The target is a ParB/sulfiredoxin domain-containing protein from the Rhizobium/Agrobacterium group, and the sequence used here may cover just one domain of it.

Target sequence: MTTLLGLTYISNEKVPLADLDDYVTVQVPSAGFDQHLGNYAPWFWSIDRRGGGGVDFKQGKYDYWVRRIGSNQPIGFPVLSPTSKEEGWISVMDGRHRIMAIVDSGRQAFAARLPRLLLGTAQMTIPGLEIFDL

Starting binder, a 94-residue minibinder: GLVSITAFFVKLDGKKAELFVTIYPDKKSKDGDYLVRFQVGDGDDDDNDVWVPLLAKDKNFDSIKEVILEFVEKKGNVTVEDEDIDRAIKFLLR

Predicted starting complex, target first:
Amino acid sequence: MTTLLGLTYISNEKVPLADLDDYVTVQVPSAGFDQHLGNYAPWFWSIDRRGGGGVDFKQGKYDYWVRRIGSNQPIGFPVLSPTSKEEGWISVMDGRHRIMAIVDSGRQAFAARLPRLLLGTAQMTIPGLEIFDL
Amino acid sequence: GLVSITAFFVKLDGKKAELFVTIYPDKKSKDGDYLVRFQVGDGDDDDNDVWVPLLAKDKNFDSIKEVILEFVEKKGNVTVEDEDIDRAIKFLLR
């Protein structure tokens, strides 16, 4: 369980506790992640954040996460992934709409699970990304 | 734990989506075999994961390609360029 900027993050079923040794918990600056997507996947996030309508965007999922975040409900950690499409690009395996809702809430960072093997790449391509591990 | 993971663009019902491919050790295997997880969709709360065995001797380009192509065929509504599959396999084996 992790708290960041008023949100409580709990385990995501896509990364059960038994596999946590293969992942690190990171703090991801919202601006750094937006810049990262602008460099690697400009259609994915920054093209249509304000009204929806991107290829992967589903208004119902976004509205659900806006409500859940606004009522301070616990959320499952977003889970990040590498991609073979573009060297250096970090994709979102789970939690695209909840990340969008967190960023749109004005929070300056979100927490996520990141494959340990990807940490070096992520720190180089997402400005300000830090490990949350103690 | 996690052996390898990647993602790449596919078409799902004609719409752009990502196919996530993850390789784990098969903890129940005495021979060091693997499990491959396929997940395709919008990357948010999908429960359509498909798990496929991969023998230890088959952690190679040709065998992994057959596994991916079989998933695509069985799914029926996924299309993907062969070049993207080849790139993903090279990434998984790096």

The site includes two stretches of the target, S81 to K85 and S91 to H97, each made partly of strand. Around them lie target D22, Y23, W43, V55 and D56, along with the lysines K14, K58 and K61.

All structures and binding effects described here come from a structure prediction model, and none has been measured in a laboratory. Each step mutates the baseline, meaning the best design so far. Residues belong to the binder unless they are identified as the target's.

## Step 1: T6->Y + A7->Y

Both positions sit in the binder's first strand. T6 hydrogen-bonds to target S84, while A7 pairs its backbone with target P82 and S84 and rests against target T83. The predicted effect on binding is strongly negative. The model cannot place the variant reliably, and the baseline stays. Two tyrosines probably crowd the close approach that backbone pairing needs, though their effects cannot be separated.

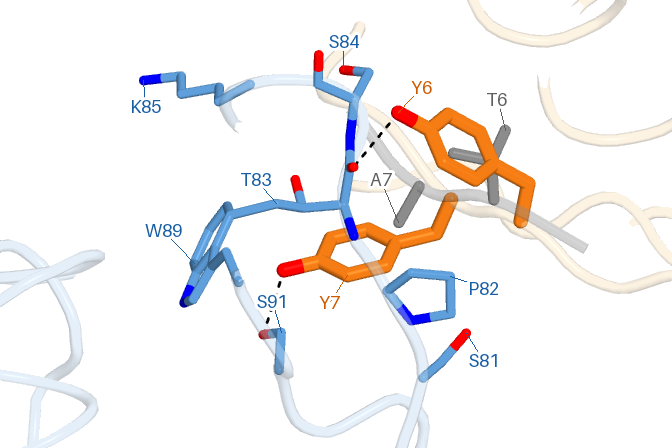
T6->Y + A7->Y near target P82, T83 and S84, with old side chains in gray, new ones in orange and target residues in blue. Each close-up shows one of several predicted models, with close polar atoms joined by dashes; only those that persist from model to model count as bonds in the text.

## Step 2: A7->Q + Q39->Y + D44->T + R94->I

A7 provides the backbone pairing, and Q39, in the third strand, hydrogen-bonds to target K14 and M93. Loop residue D44 engages target K61, H97 and R98, while R94 has no lasting contact. By the model's reckoning, this variant is a much weaker binder than the baseline. No trustworthy complex emerges. Extra bulk at position 7 and lost polar contacts at 39 and 44 are all plausible causes.

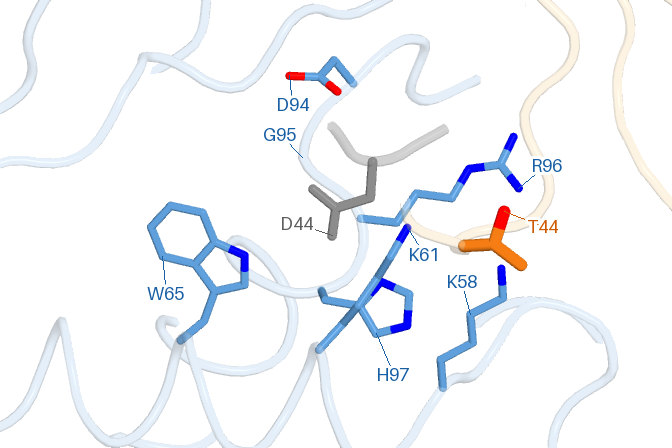
D44->T near target K61, G95 and H97, with the variant laid onto the earlier design's pose.

## Step 3: A7->H + D44->E + D45->N + D49->R

Along with the pairing residue A7, this step changes three loop aspartates: D44 and D45 form salt bridges with target R98, and D49 forms one with target K14. Predicted affinity is sharply down. The binding geometry is too uncertain to show new contacts. A less acidic loop may suit this basic patch poorly, but histidine at position 7 could equally be responsible.

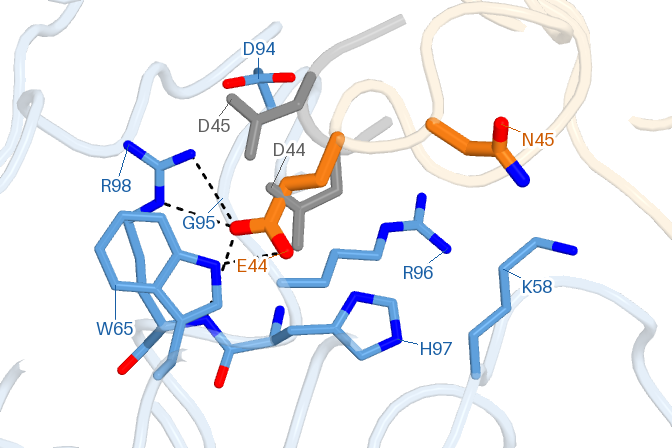
D44->E + D45->N near target K58, D94, H97 and R98.

## Step 4: A7->L + F8->P + F9->P + R87->K

Following A7 along the first strand, F8 grazes target S84 and F9 lies against target W43, K85 and W89. R87, in the second helix, leans on target S84. The model rates the variant as likely looser than the baseline.

L7 loses the backbone pairing, P8 settles against target S84 and K85, and P9 keeps only target W43. The hydrogen bond from L2 to target D22 also goes. Disrupted pairing is a reasonable explanation, although no single mutation can be blamed.

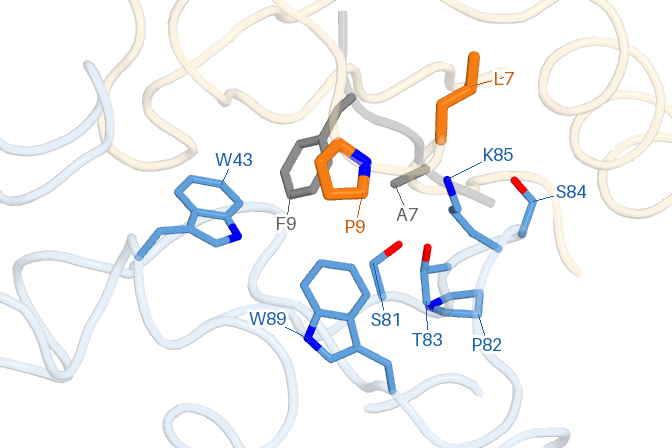
A7->L + F9->P near target W43, P82, S84 and W89.

## Step 5: T6->Q + R87->G

T6 and R87 both meet target S84, one through hydrogen bonds and the other through packing. If you make these mutations, predicted binding drops steeply. The model finds no dependable arrangement for the complex. Glutamine may be too long to reproduce threonine's hydrogen bonds, and glycine both removes a packing side chain and tends to destabilize helices.

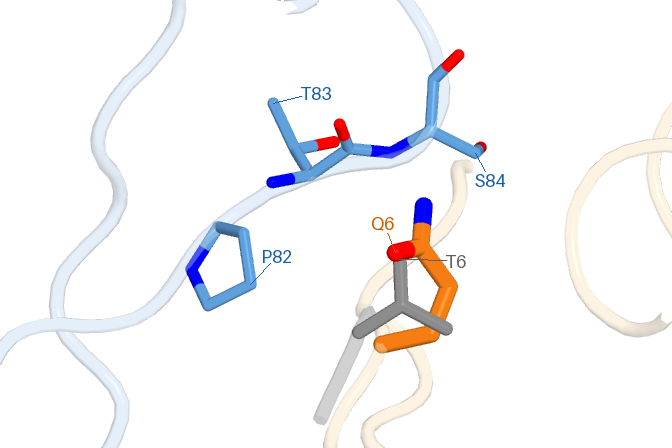
T6->Q near target P82, T83 and S84.

## Step 6: K16->R

K16, in the second strand, lies against target W43. The computed effect of K16->R on binding is neutral, so the mutation is not kept. Arginine rests on the same tryptophan, which suggests that either long, positive side chain serves about equally well.

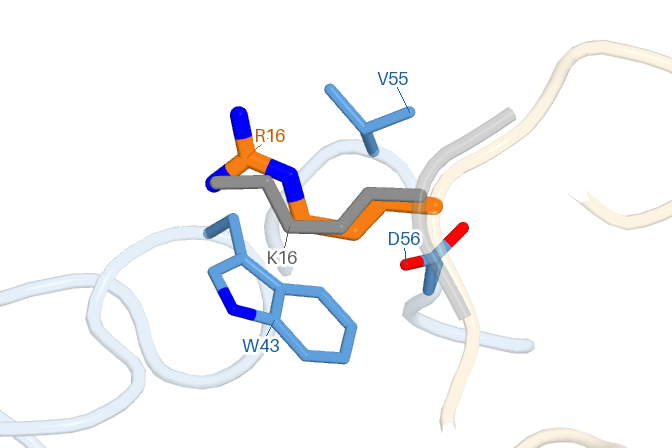
K16->R near target W43, V55 and D56.

## Step 7: E18->K + F20->V + R87->M + A88->E

In the second strand, E18 hydrogen-bonds to target S91 and forms a salt bridge with target R96, while F20 covers target S81, V92 and M93. R87 contacts target S84, which A88 only brushes. The model makes this variant a far weaker binder than the baseline and gives it no reliable placement. Reversing a charge beside target R96 and shrinking the aromatic side chain are likely costs, but this step isolates neither.

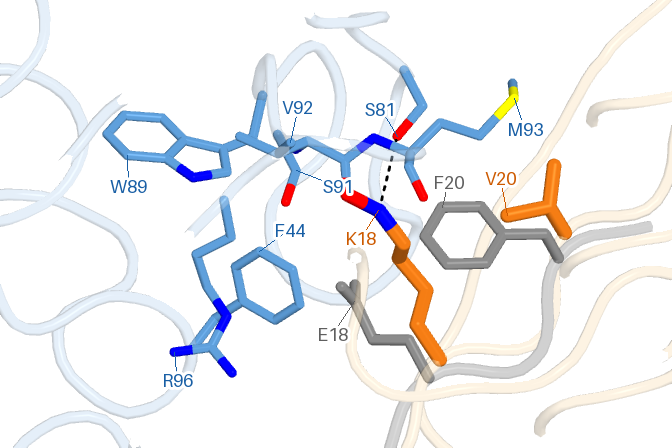
E18->K + F20->V near target S81, S91, M93 and R96.

## Step 8: F9->S + A17->T + E18->I + F20->A

F9 contacts target W43, K85 and W89, and A17 just reaches target D56. E18 and F20 hold the stretch from target S91 to R96. Affinity is predicted to fall a long way, and the modelled complex is unreliable. Removing two aromatic rings and a salt bridge probably strips away too much interface, though that says little about each mutation alone.

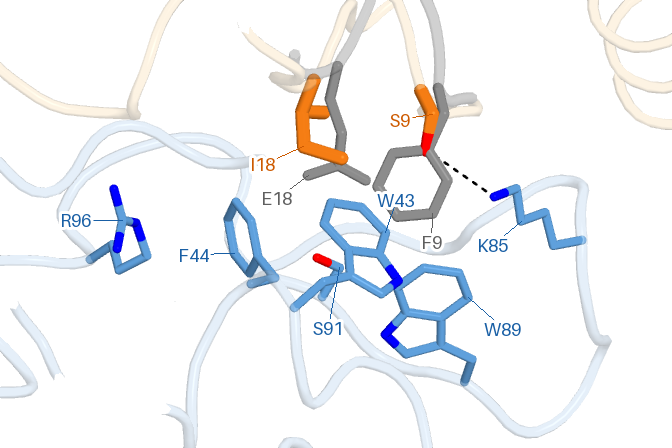
F9->S + E18->I near target W43, W89, S91 and R96.

## Step 9: A17->T

Here A17, the second-strand residue that lightly touches target D56, changes alone. The variant is expected to bind more tightly and becomes the new baseline.

T17 hydrogen-bonds to target D56, and its hydroxyl, which alanine lacks, is the likely source of the gain. The acidic loop also shifts: D45 replaces D42 as the partner of target K58, and G43 loses its backbone bond to target G95. The same mutation appears in step 8, where its companions presumably mask any benefit.

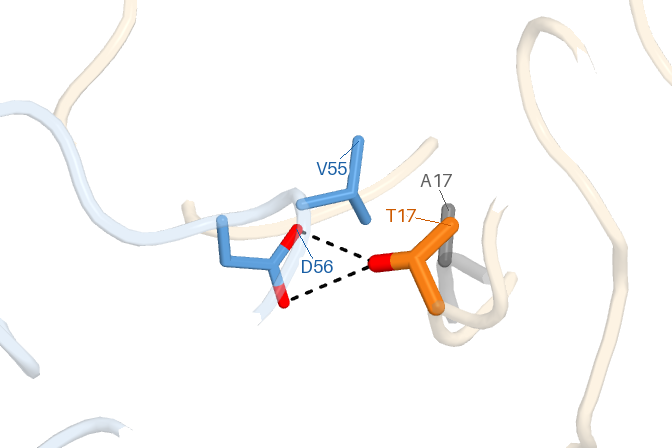
A17->T near target V55 and D56.

## Step 10: A7->P

A7 still pairs with the backbone of target P82 and S84 and sits against target T83. With proline here, modelled binding goes down heavily, and no credible bound position remains. Proline has no backbone NH to donate and restricts the shape of the strand, so it probably breaks the pairing.

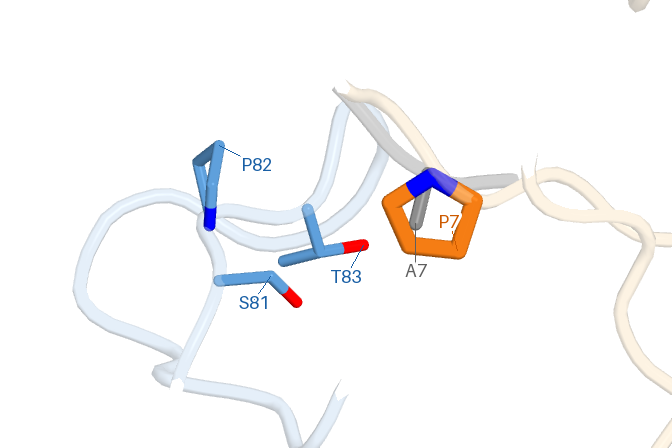
A7->P near target S81, P82 and T83.

## Step 11: K16->P + D47->S

In this baseline, K16 only skims target W43 and V55, and loop residue D47 has marginal contact with target K14. The predicted effect on binding is positive, and both mutations carry forward.

P16 packs against target W43 and V55, while S47 makes no persistent contact. The compact proline ring may fit this hydrophobic patch better than a long, charged lysine or arginine. A contribution from D47->S cannot be excluded.

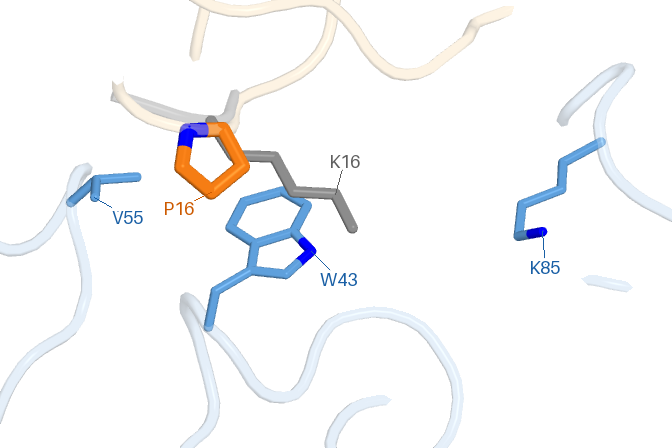
K16->P near target W43, V55 and K85.

## Step 12: F9->P

F9 now rests against target Y40, W43 and K85. By the model's estimate, the variant binds about as well as the baseline, which is retained. P9 keeps only target K85, while I5 gains contact with target P115. The aromatic contacts at position 9 therefore seem dispensable in this background, or are offset by the new packing.

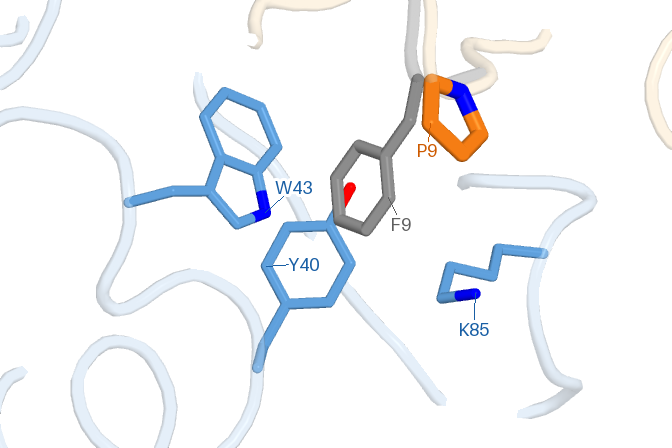
F9->P near target Y40, W43 and K85.

## Step 13: I5->P + F9->P + D49->I + I89->V

I5, in the first strand, contacts target P82 and M93, and F9 lies on target Y40, W43 and K85. D49 forms a salt bridge with target K14, while helix residue I89 has no regular target partner. The prediction is for tighter binding, and all four mutations enter the baseline.

P5 fits against target P82 and P115, P9 keeps target K85, and I49 gives up the salt bridge. Elsewhere, V3 gains a backbone hydrogen bond to target D22, and R37 bonds to the backbone of target K14. Since F9->P alone is neutral, the gain probably involves the other mutations. Better seating of the N-terminal segment around P5 is one possibility.

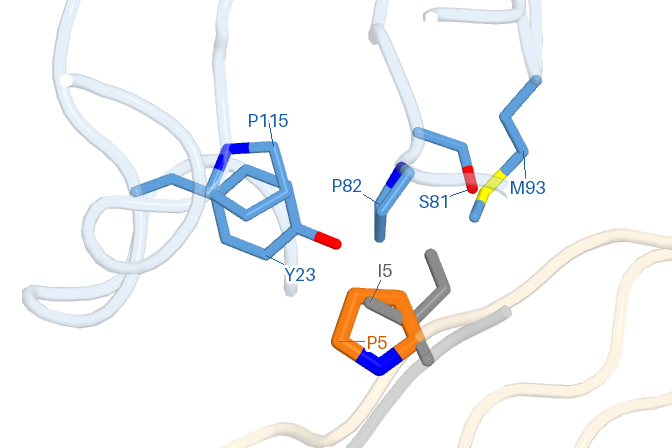
I5->P near target Y23, P82, M93 and P115.

## Step 14: V67->T

V67 lies in the first helix and makes no sustained contact with the target. Computed affinity is flat, and the baseline keeps valine. T67 also stays off the interface, so a swap of similar size presumably changes little.

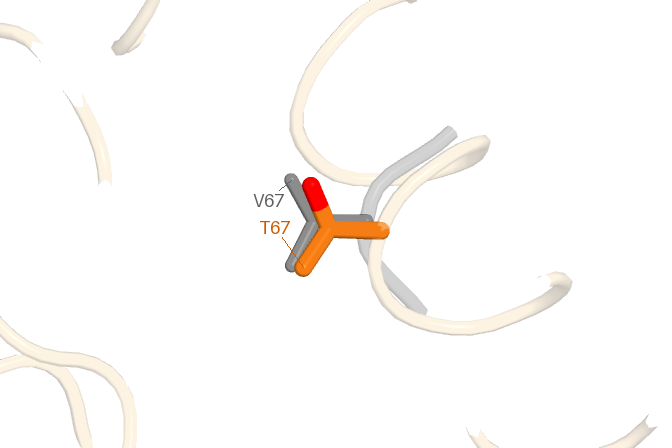
V67->T, with no target residue close enough to be drawn.

## Step 15: F20->V

F20 spans target S81, S91, V92 and M93. The variant is predicted to be far looser than the baseline.

V20 reaches only target M93. The first strand shifts too: P5 moves from target P82 to target S81 and M93, and T6 and A7 each lose a hydrogen bond to target S84. The large ring thus appears both to fill this surface and to help keep the first strand in position.

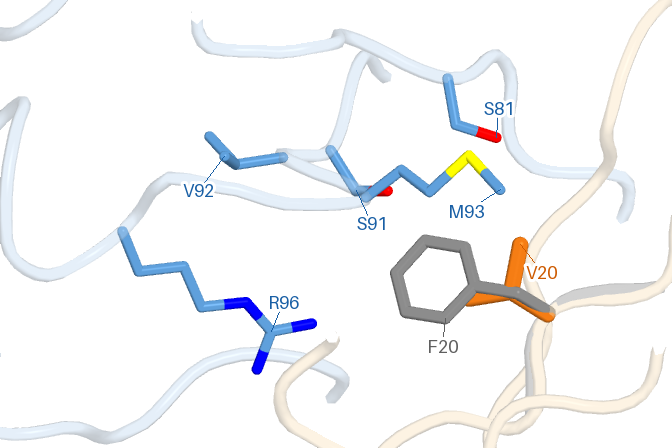
F20->V near target S81, S91, V92 and M93.

## Step 16: K27->E + D44->Y + F91->V + R94->I

Loop residues K27 and R94 graze target L20 and L117, respectively. D44 now rests on target K61, and F91, in the second helix, covers target P82 and S84. Make these four mutations and predicted binding goes down.

E27 and I94 have no stable partners, Y44 lies against target K14, and V91 retains only target S84. D42 gains a hydrogen bond to target H97. Lost packing over target P82 may explain the decline, but the other mutations could share in it.

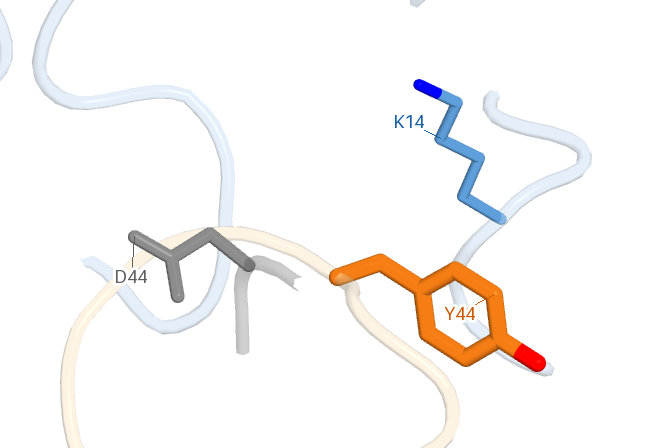
D44->Y near target K14, with the old binder laid onto the new pose.

## Step 17: V3->M + R87->E

V3 nestles against target D22 and Y23, bonding to the former through its backbone. R87 lies along target S84 and K85 despite sharing the lysine's charge. The modelled effect on binding is negative, and the baseline stands.

Both new residues make only glancing contact. D84 gains packing on target K85, but P5 leaves target P115, and T6 and R37 each lose a hydrogen bond. Although glutamate complements the charge of target K85, E87 forms no salt bridge. Fit may matter more than charge here, though the two mutations are not tested apart.

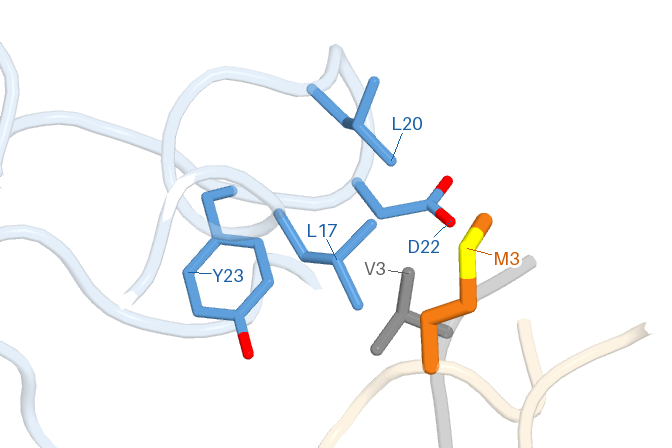
V3->M near target L17, L20, D22 and Y23.

## The resulting design

The best design overall is the step 13 variant, which is predicted to bind far better than the start. It carries I5->P + F9->P + K16->P + A17->T + D47->S + D49->I + I89->V.

Final sequence: GLVSPTAFPVKLDGKPTELFVTIYPDKKSKDGDYLVRFQVGDGDDDSNIVWVPLLAKDKNFDSIKEVILEFVEKKGNVTVEDEDIDRAVKFLLR

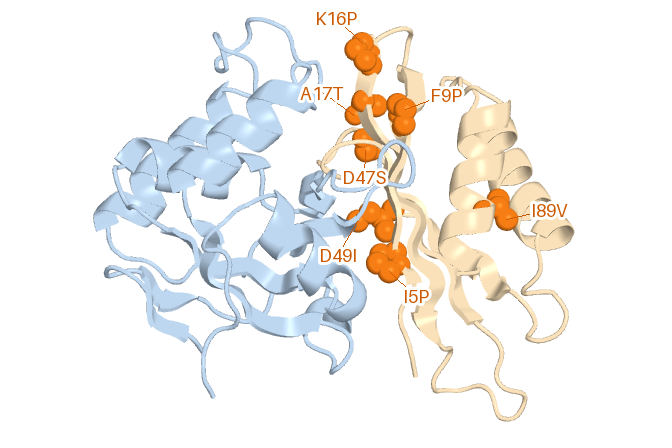
The whole final complex, with the target in pale blue, the binder in pale orange and side chains that differ from the start as orange spheres.

## What this target wants

The predictions favor a binder strand paired with the backbone of target P82 and S84, with alanine at position 7 and a short hydrogen-bonding threonine at 6. They also favor a large aromatic side chain at 20, covering target S81 and S91 to M93. Single mutations support the importance of positions 7 and 20, as well as the value of threonine at 17 facing target D56.

Evidence from combined mutations is less direct. It favors an acid at 18 for target R96, proline at 16 against target W43, and proline at 5 against target P82 and P115. It also supports keeping the packing of V3, R87 and F91. There is some latitude at position 9, which accepts phenylalanine or proline, and at 67, away from the interface.

The predictions argue against proline at 7 and against shrinking F20. Bulky residues at 6 or 7 and charge reversals at 18 or 87 are also best avoided, though these appear only in combinations.